Nanobody design against a PIN domain-containing protein

The target was a PIN domain-containing protein from Methanobacteriaceae.

Target sequence: MIFIDASFIIALVLEKDEFHEKAVKLLSNIMTEDKIITMPMVVETINLIGSCNGGKVGVKIYEYIKDNYTIINYDKLLDESIIHFLKYDGTLSLADSTAVNVMKNQGISEIYSFDSDFDKVDGIIRVH

Starting nanobody, numbered sequentially along the chain: QVQLQESGGGLVQPGGSLRLSCAASGSISNLNFMGWYRQAPGKQRELVAAILTYDLIVYADSVKGRFTISRDNAKNTVYLQMNSLKPEDTAVYYCTAKEKGERGLYWGQGTQVTVSS

This is the structural model for those sequences.
Amino acid sequence: MIFIDASFIIALVLEKDEFHEKAVKLLSNIMTEDKIITMPMVVETINLIGSCNGGKVGVKIYEYIKDNYTIINYDKLLDESIIHFLKYDGTLSLADSTAVNVMKNQGISEIYSFDSDFDKVDGIIRVH
Amino acid sequence: QVQLQESGGGLVQPGGSLRLSCAASGSISNLNFMGWYRQAPGKQRELVAAILTYDLIVYADSVKGRFTISRDNAKNTVYLQMNSLKPEDTAVYYCTAKEKGERGLYWGQGTQVTVSS
Repeated sequence: MIFIDASFIIALVLEKDEFHEKAVKLLSNIMTEDKIITMPMVVETINLIGSCNGGKVGVKIYEYIKDNYTIINYDKLLDESIIHFLKYDGTLSLADSTAVNVMKNQGISEIYSFDSDFDKVDGIIRVH
Repeated sequence: QVQLQESGGGLVQPGGSLRLSCAASGSISNLNFMGWYRQAPGKQRELVAAILTYDLIVYADSVKGRFTISRDNAKNTVYLQMNSLKPEDTAVYYCTAKEKGERGLYWGQGTQVTVSS
């Protein structure tokens, strides 16, 4: 199991993204893995893509995520995740804190992300 | 089980064109990924182009503007139109596909593309 950050999905699907080429090269690493993302991160991803590239592109990427990723969502997710948000003094967004929460609860050590803010989190290896 | 059969490889001069085809057959449910990888001698297998879902398409930087991937959903067939071929495009080209909800990739046997100067 691996965790996939919003920044990786954005880089993969948007050709003009600064990290697009790196994301495409890493596609082989993730294709055979169970790819985990949280519902708050899906919302963040689609909101950003929609605001930058329009609703049609946003819907297309939503369908991609739904078909290829395991989306984690449960009632206590934010309540559990707020602890990590406080620990890092809000330098990880609440959405990013849901990733940290799920990774620790599920024993996931690798996150595919171009966001260096994850480098401060103990027990997590950022693949970029 | 899905079986992939590539065709259309061969020998071509630099600047030439080839069109690769890959037909998926067998017990096909829902293919949510189809694409092309290549492997040159002594190198790792690398992505060339893929259709991730609907018309969401990715290309390796080295082939952008020269190669075009397309899919016929009715035939479960993916195509790779290769234009402006260069000697560095010489490789075995592998078709790959993935079913929705499955972890594994299906791989074809590969087809040789040789671009000789």

All structures and outcomes here are computed predictions, and none was tested in the laboratory.

The first candidate carried S29→G, L56→I and R103→K. Binder S29 in CDR1 had no stable contact, L56 in CDR2 lay against target K60 and Y64, and R103 in CDR3 packed and formed a salt bridge with target D34. Set against the starting design, it was a stronger predicted binder and became the parent sequence. I56 added target V13 and I61 to its partners, K103 kept the salt bridge, and binder T53 gained a hydrogen bond to target N68. Isoleucine's branching may have suited this hydrophobic patch, though no edit was isolated.

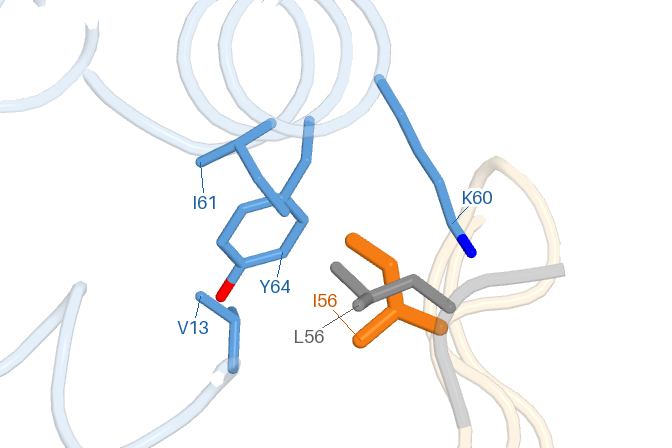
L56→I with target V13, K60, I61 and Y64, showing the old side chain in gray, the new in orange and the target in blue. Throughout, dashed lines are the polar contacts of just the one model drawn; the description keeps to bonds found in a majority of the models.

The next candidate paired D55→N with I56→A in CDR2. Binder D55 had only grazed target K60, while I56 occupied the hydrophobic patch. Under these edits, predicted binding was far worse, and the parent sequence stayed. No reliable pose emerged, but alanine was plausibly too small to replace isoleucine.

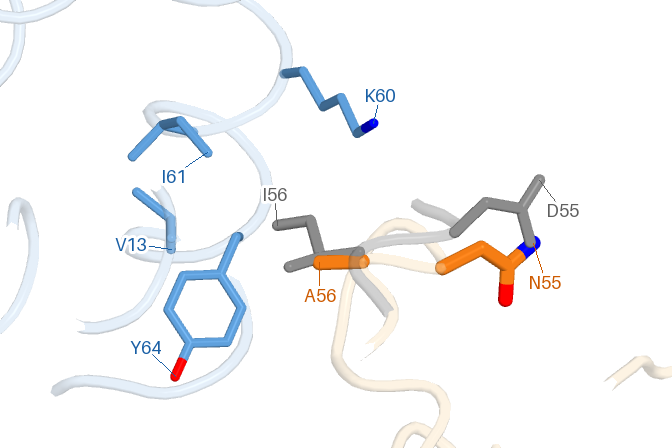
I56→A and D55→N laid onto the parent's pose, with target V13, K60, I61 and Y64.

I56→E alone put an acid where isoleucine had touched target V13, K60, I61 and Y64. The binder bearing it underperformed the parent sequence in the predictions and was dropped. E56 retained only target I61, and binder T53 and Y54 also lost contacts. Burying a charge on a largely nonpolar surface was probably costly, even with a target lysine nearby.

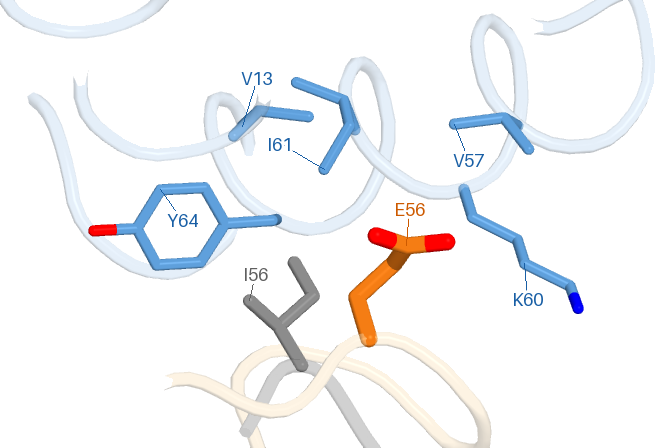
I56→E with target V13, V57, K60, I61 and Y64.

I56→D changed the same isoleucine, alongside V58→T at a CDR2 valine that rested on target V24. In silico, affinity declined sharply, and neither edit was kept. The complex could not be modelled with confidence. Both edits made nonpolar contact residues more polar, which likely weakened their packing.

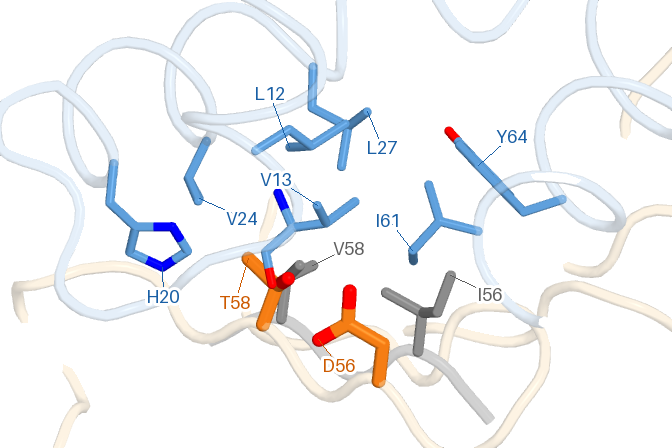
I56→D and V58→T with target L12, V13, H20, V24, L27, I61 and Y64.

Another candidate combined Y59→I and K103→R. Binder Y59 in CDR2 had brushed target V24, and K103 had paired with target D34. With these edits in place, the binder was expected to bind worse and was set aside. I59 lightly touched target H20 and V24, R103 preserved the salt bridge, and binder Y54 came off target Y64. These small changes did not show which edit was responsible.

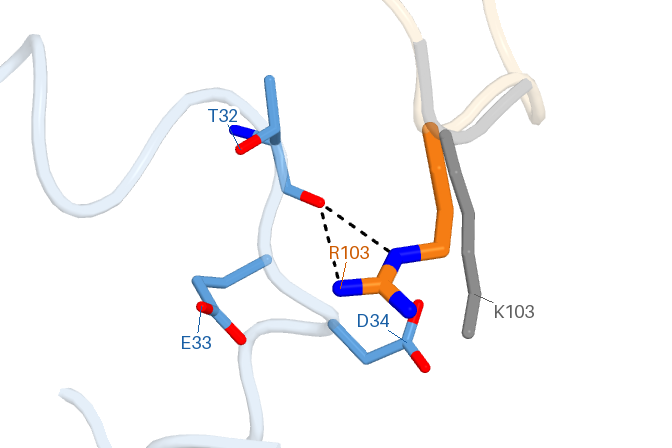
K103→R with target T32, E33 and D34.

N32→D in CDR1 and T53→D in CDR2 replaced two residues that each hydrogen-bonded to target N68. This candidate was a stronger predicted binder and became the parent sequence. D32 barely reached N68, but D53 kept its bond and packed against target Y64 and N68, despite the like charge of target D67 nearby. Binder L52 also gained target L27, while V58 left target V24. Closer CDR2 packing may have outweighed the repulsion, although either edit could have contributed.

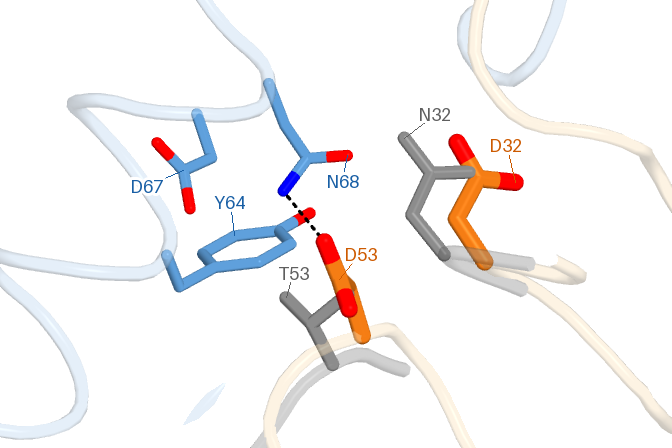
T53→D and N32→D with target Y64, D67 and N68.

D53→F and Y54→D came next. Binder D53 had engaged target Y64 and N68, while Y54 lay across target E63, Y64 and D67 and hydrogen-bonded to D67. Under these edits, modelled binding was worse, and the parent sequence remained. F53 settled against target K60, I61 and Y64, binder I56 lost target Y64, and D54 made no lasting contact. The phenyl ring may have competed with I56, and aspartate probably suited the acidic surface poorly.

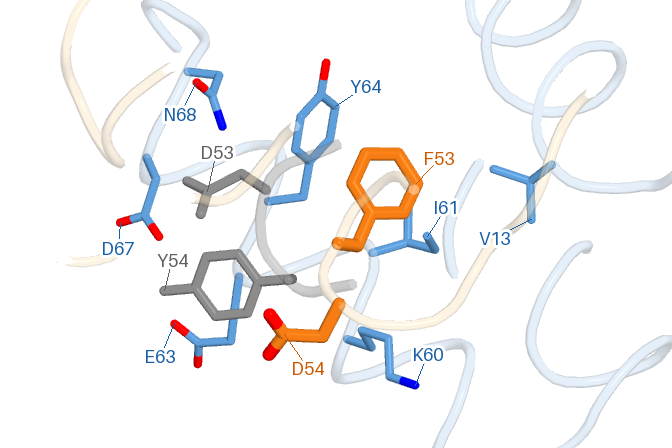
D53→F and Y54→D with target V13, K60, I61, E63, Y64, D67 and N68.

I56→E was then paired with K103→N. In this parent sequence, I56 touched target I61 and Y64, and K103 formed the salt bridge to target D34. The binder bearing both was predicted to underperform by a wide margin and was discarded. No dependable pose was obtained, but a charge in the hydrophobic patch and the loss of an ion pair may have compounded each other.

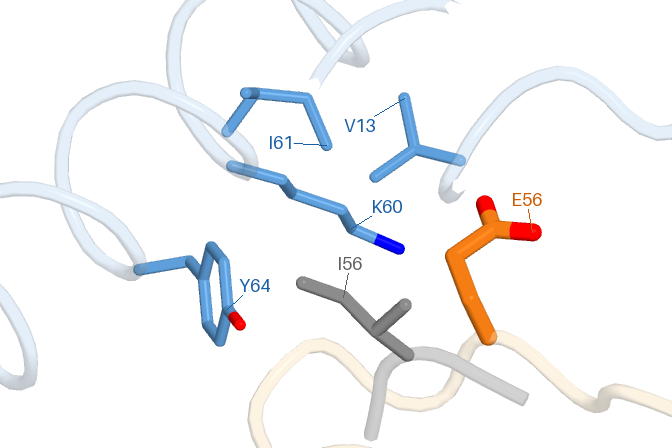
I56→E with target V13, K60, I61 and Y64.

K103→Y alone exchanged the lysine paired with target D34 for an aromatic residue. In silico, affinity was on par with the parent sequence, which was retained. Y103 lay along target T32, E33 and D34 and hydrogen-bonded to D34, while binder K98 and L105 lost their packing against target T32 and M31, respectively. The gains and losses apparently balanced.

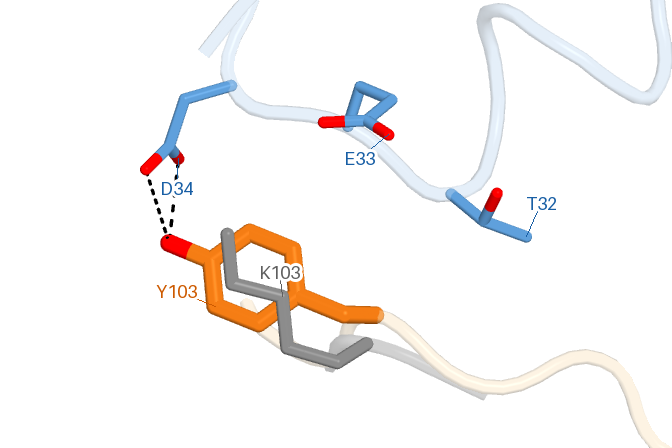
K103→Y with target T32, E33 and D34.

L52→E altered a CDR2 leucine that sat against target L27 and Y64. With it in place, the binder was expected to bind far worse, and the edit was dropped. E52 still touched Y64 and hydrogen-bonded to it, but lost L27. Neighbouring binder D53 lost its packing with target Y64 and its bond to target N68. The new hydrogen bond probably could not pay for stripping water from a carboxylate.

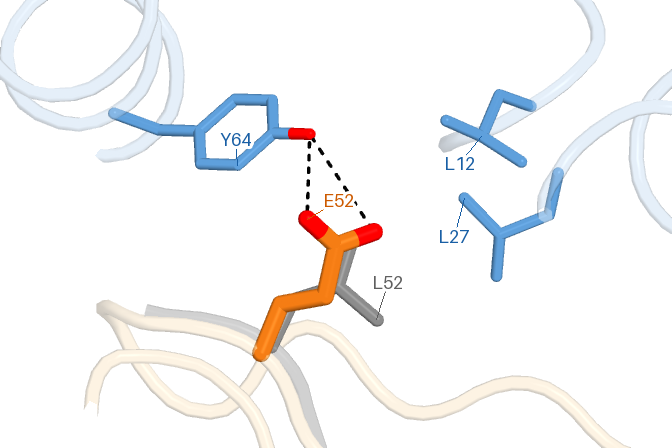
L52→E with target L12, L27 and Y64.

The following candidate carried D53→E, V58→T and Y59→W in CDR2. Binder D53 had contacted target Y64 and N68, V58 rested on target L12, and Y59 skimmed target E15, H20 and V24. Set against the parent sequence, it was a much weaker predicted binder and was not kept. E53 still bonded to N68, and W59 made a backbone hydrogen bond to H20, but T58 touched the target only faintly. Binder L52 and L105 lost target L27 and M31, respectively. Looser hydrophobic packing was a likely cause, though no single edit could be blamed.

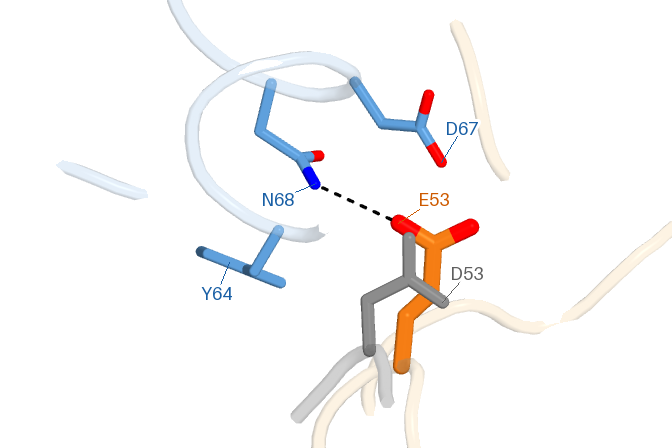
D53→E with target Y64, D67 and N68.

Y54→K placed a positive charge where tyrosine had covered target E63, Y64 and D67. Under this edit, computed binding was worse, so tyrosine stayed. K54 found no stable partner despite the nearby acids, and binder D53 lost its bond to target N68. The site seemed to favor a ring and hydroxyl over a flexible, complementary charge.

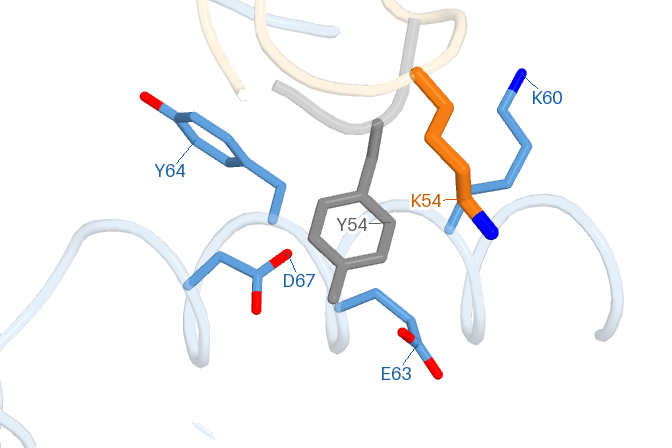
Y54→K with target K60, E63, Y64 and D67.

N30→R and L31→F changed two CDR1 residues with no persistent target contact. The binder bearing them outperformed the parent sequence in the predictions and replaced it. Neither new residue held a contact, but binder K100 in CDR3 gained hydrogen bonds to target N68 and the backbone of target D67, while binder K98 and L105 lost some packing. An indirect effect on loop shape was possible.

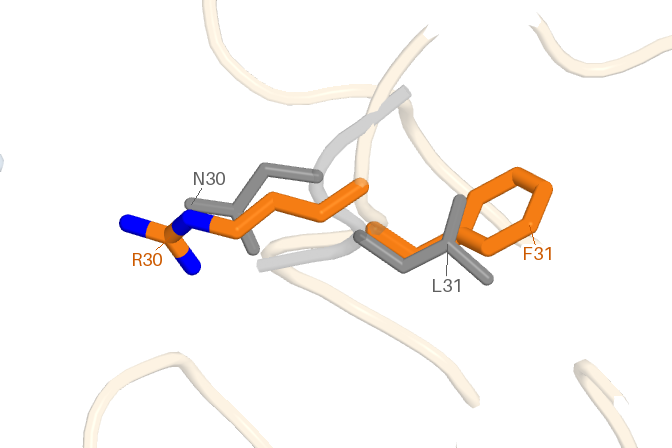
N30→R and L31→F, with no target residue close enough to draw.

G104→V added a side chain to a CDR3 position that just brushed target T32. In silico, affinity improved, and this candidate became the parent sequence. V104 still only brushed T32, and framework Y37 lost its packing with target S28, so the contacts did not explain the gain. Valine may have stiffened the loop.

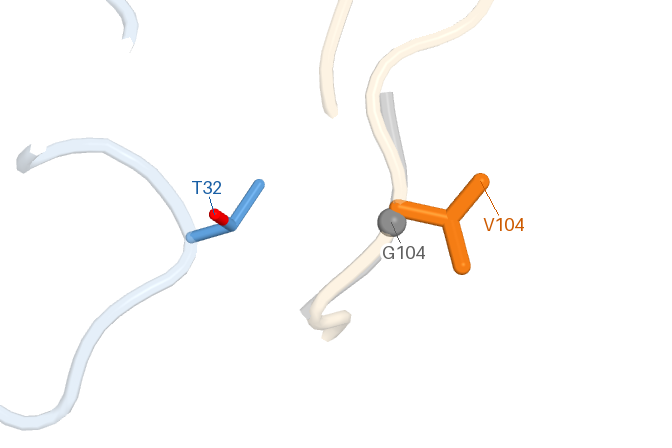
G104→V with target T32.

L52→W, D53→Y and K103→L were tried together. Binder L52 had touched target L27 and Y64, D53 target Y64 and N68, and K103 target D34. With these edits in place, the binder was expected to bind far worse, and none was carried forward. W52 traded L27 for target L12 and V13, and L103 met target T32 and E33 without a salt bridge. Y53 took up target E63, Y64 and D67, where binder Y54 lost most of its hold. The bulkier rings may have crowded CDR2 out of its arrangement.

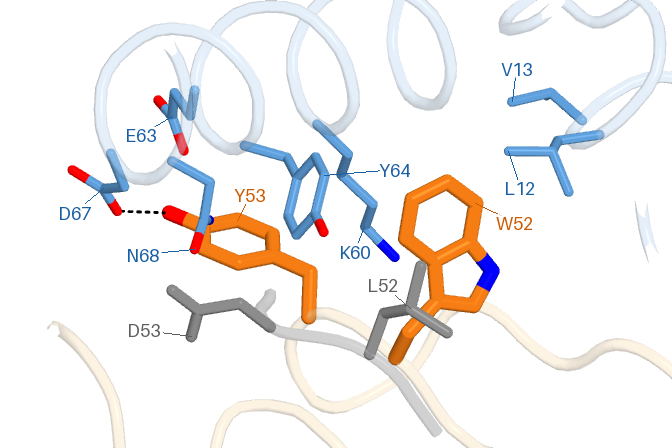
D53→Y and L52→W with target L12, V13, K60, E63, Y64, D67 and N68.

D32→N was paired with V104→T. Binder D32 had grazed target M31 and N68, and V104 had grazed target T32. This candidate was a weaker predicted binder than the parent sequence and was dropped. N32 regained its hydrogen bond to N68, but binder K100 lost its bonds to target D67 and N68, and T104 held no contact. N32 may have competed with K100, or threonine may have shifted CDR3.

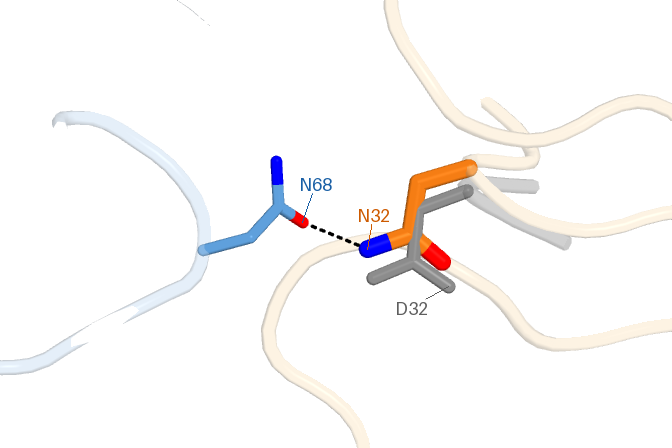
D32→N with target N68.

The best design overall carried S29→G, N30→R, L31→F, N32→D, T53→D, L56→I, R103→K and G104→V. It was predicted to bind far better than the starting nanobody, with a confidently modelled interface.

Final sequence: QVQLQESGGGLVQPGGSLRLSCAASGSIGRFDFMGWYRQAPGKQRELVAAILDYDIIVYADSVKGRFTISRDNAKNTVYLQMNSLKPEDTAVYYCTAKEKGEKVLYWGQGTQVTVSS

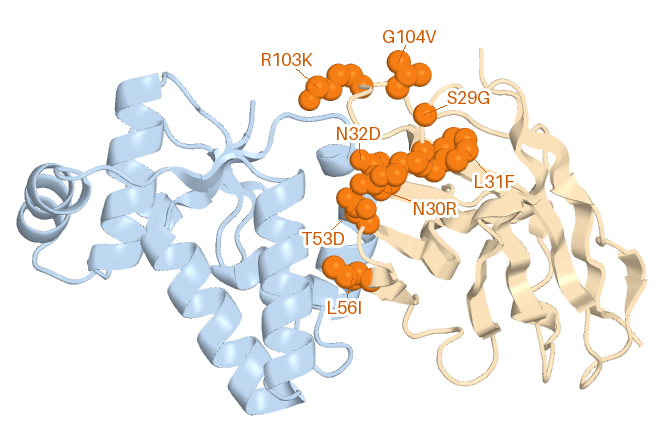
The final complex, with the target in pale blue, the binder in pale orange and side chains that differ from the start as orange spheres.

The predictions favored a binder that gathered CDR2 around target Y64. That meant medium-sized aliphatic side chains at binder 52 and 56, with leucine reaching target L27 and isoleucine target I61. It also meant tyrosine at 54 across target E63 and D67, and a compact residue at 53, here aspartate, bonding to target N68. Binder F33, L47 and V58 extended the nonpolar contact over target L12, V24, L27 and M31. In CDR3, K100 bonded to target D67 and N68, either lysine or tyrosine at 103 served target D34, and valine was preferred to glycine at 104.

The predictions most clearly disfavored acids at binder 52 or 56 and charged replacements for Y54. Alanine at 56, threonine at 58 and larger residues at 52 or 53 also appeared in weaker candidates, mostly alongside other edits. New hydrogen bonds did not rescue candidates that gave up the CDR2 packing.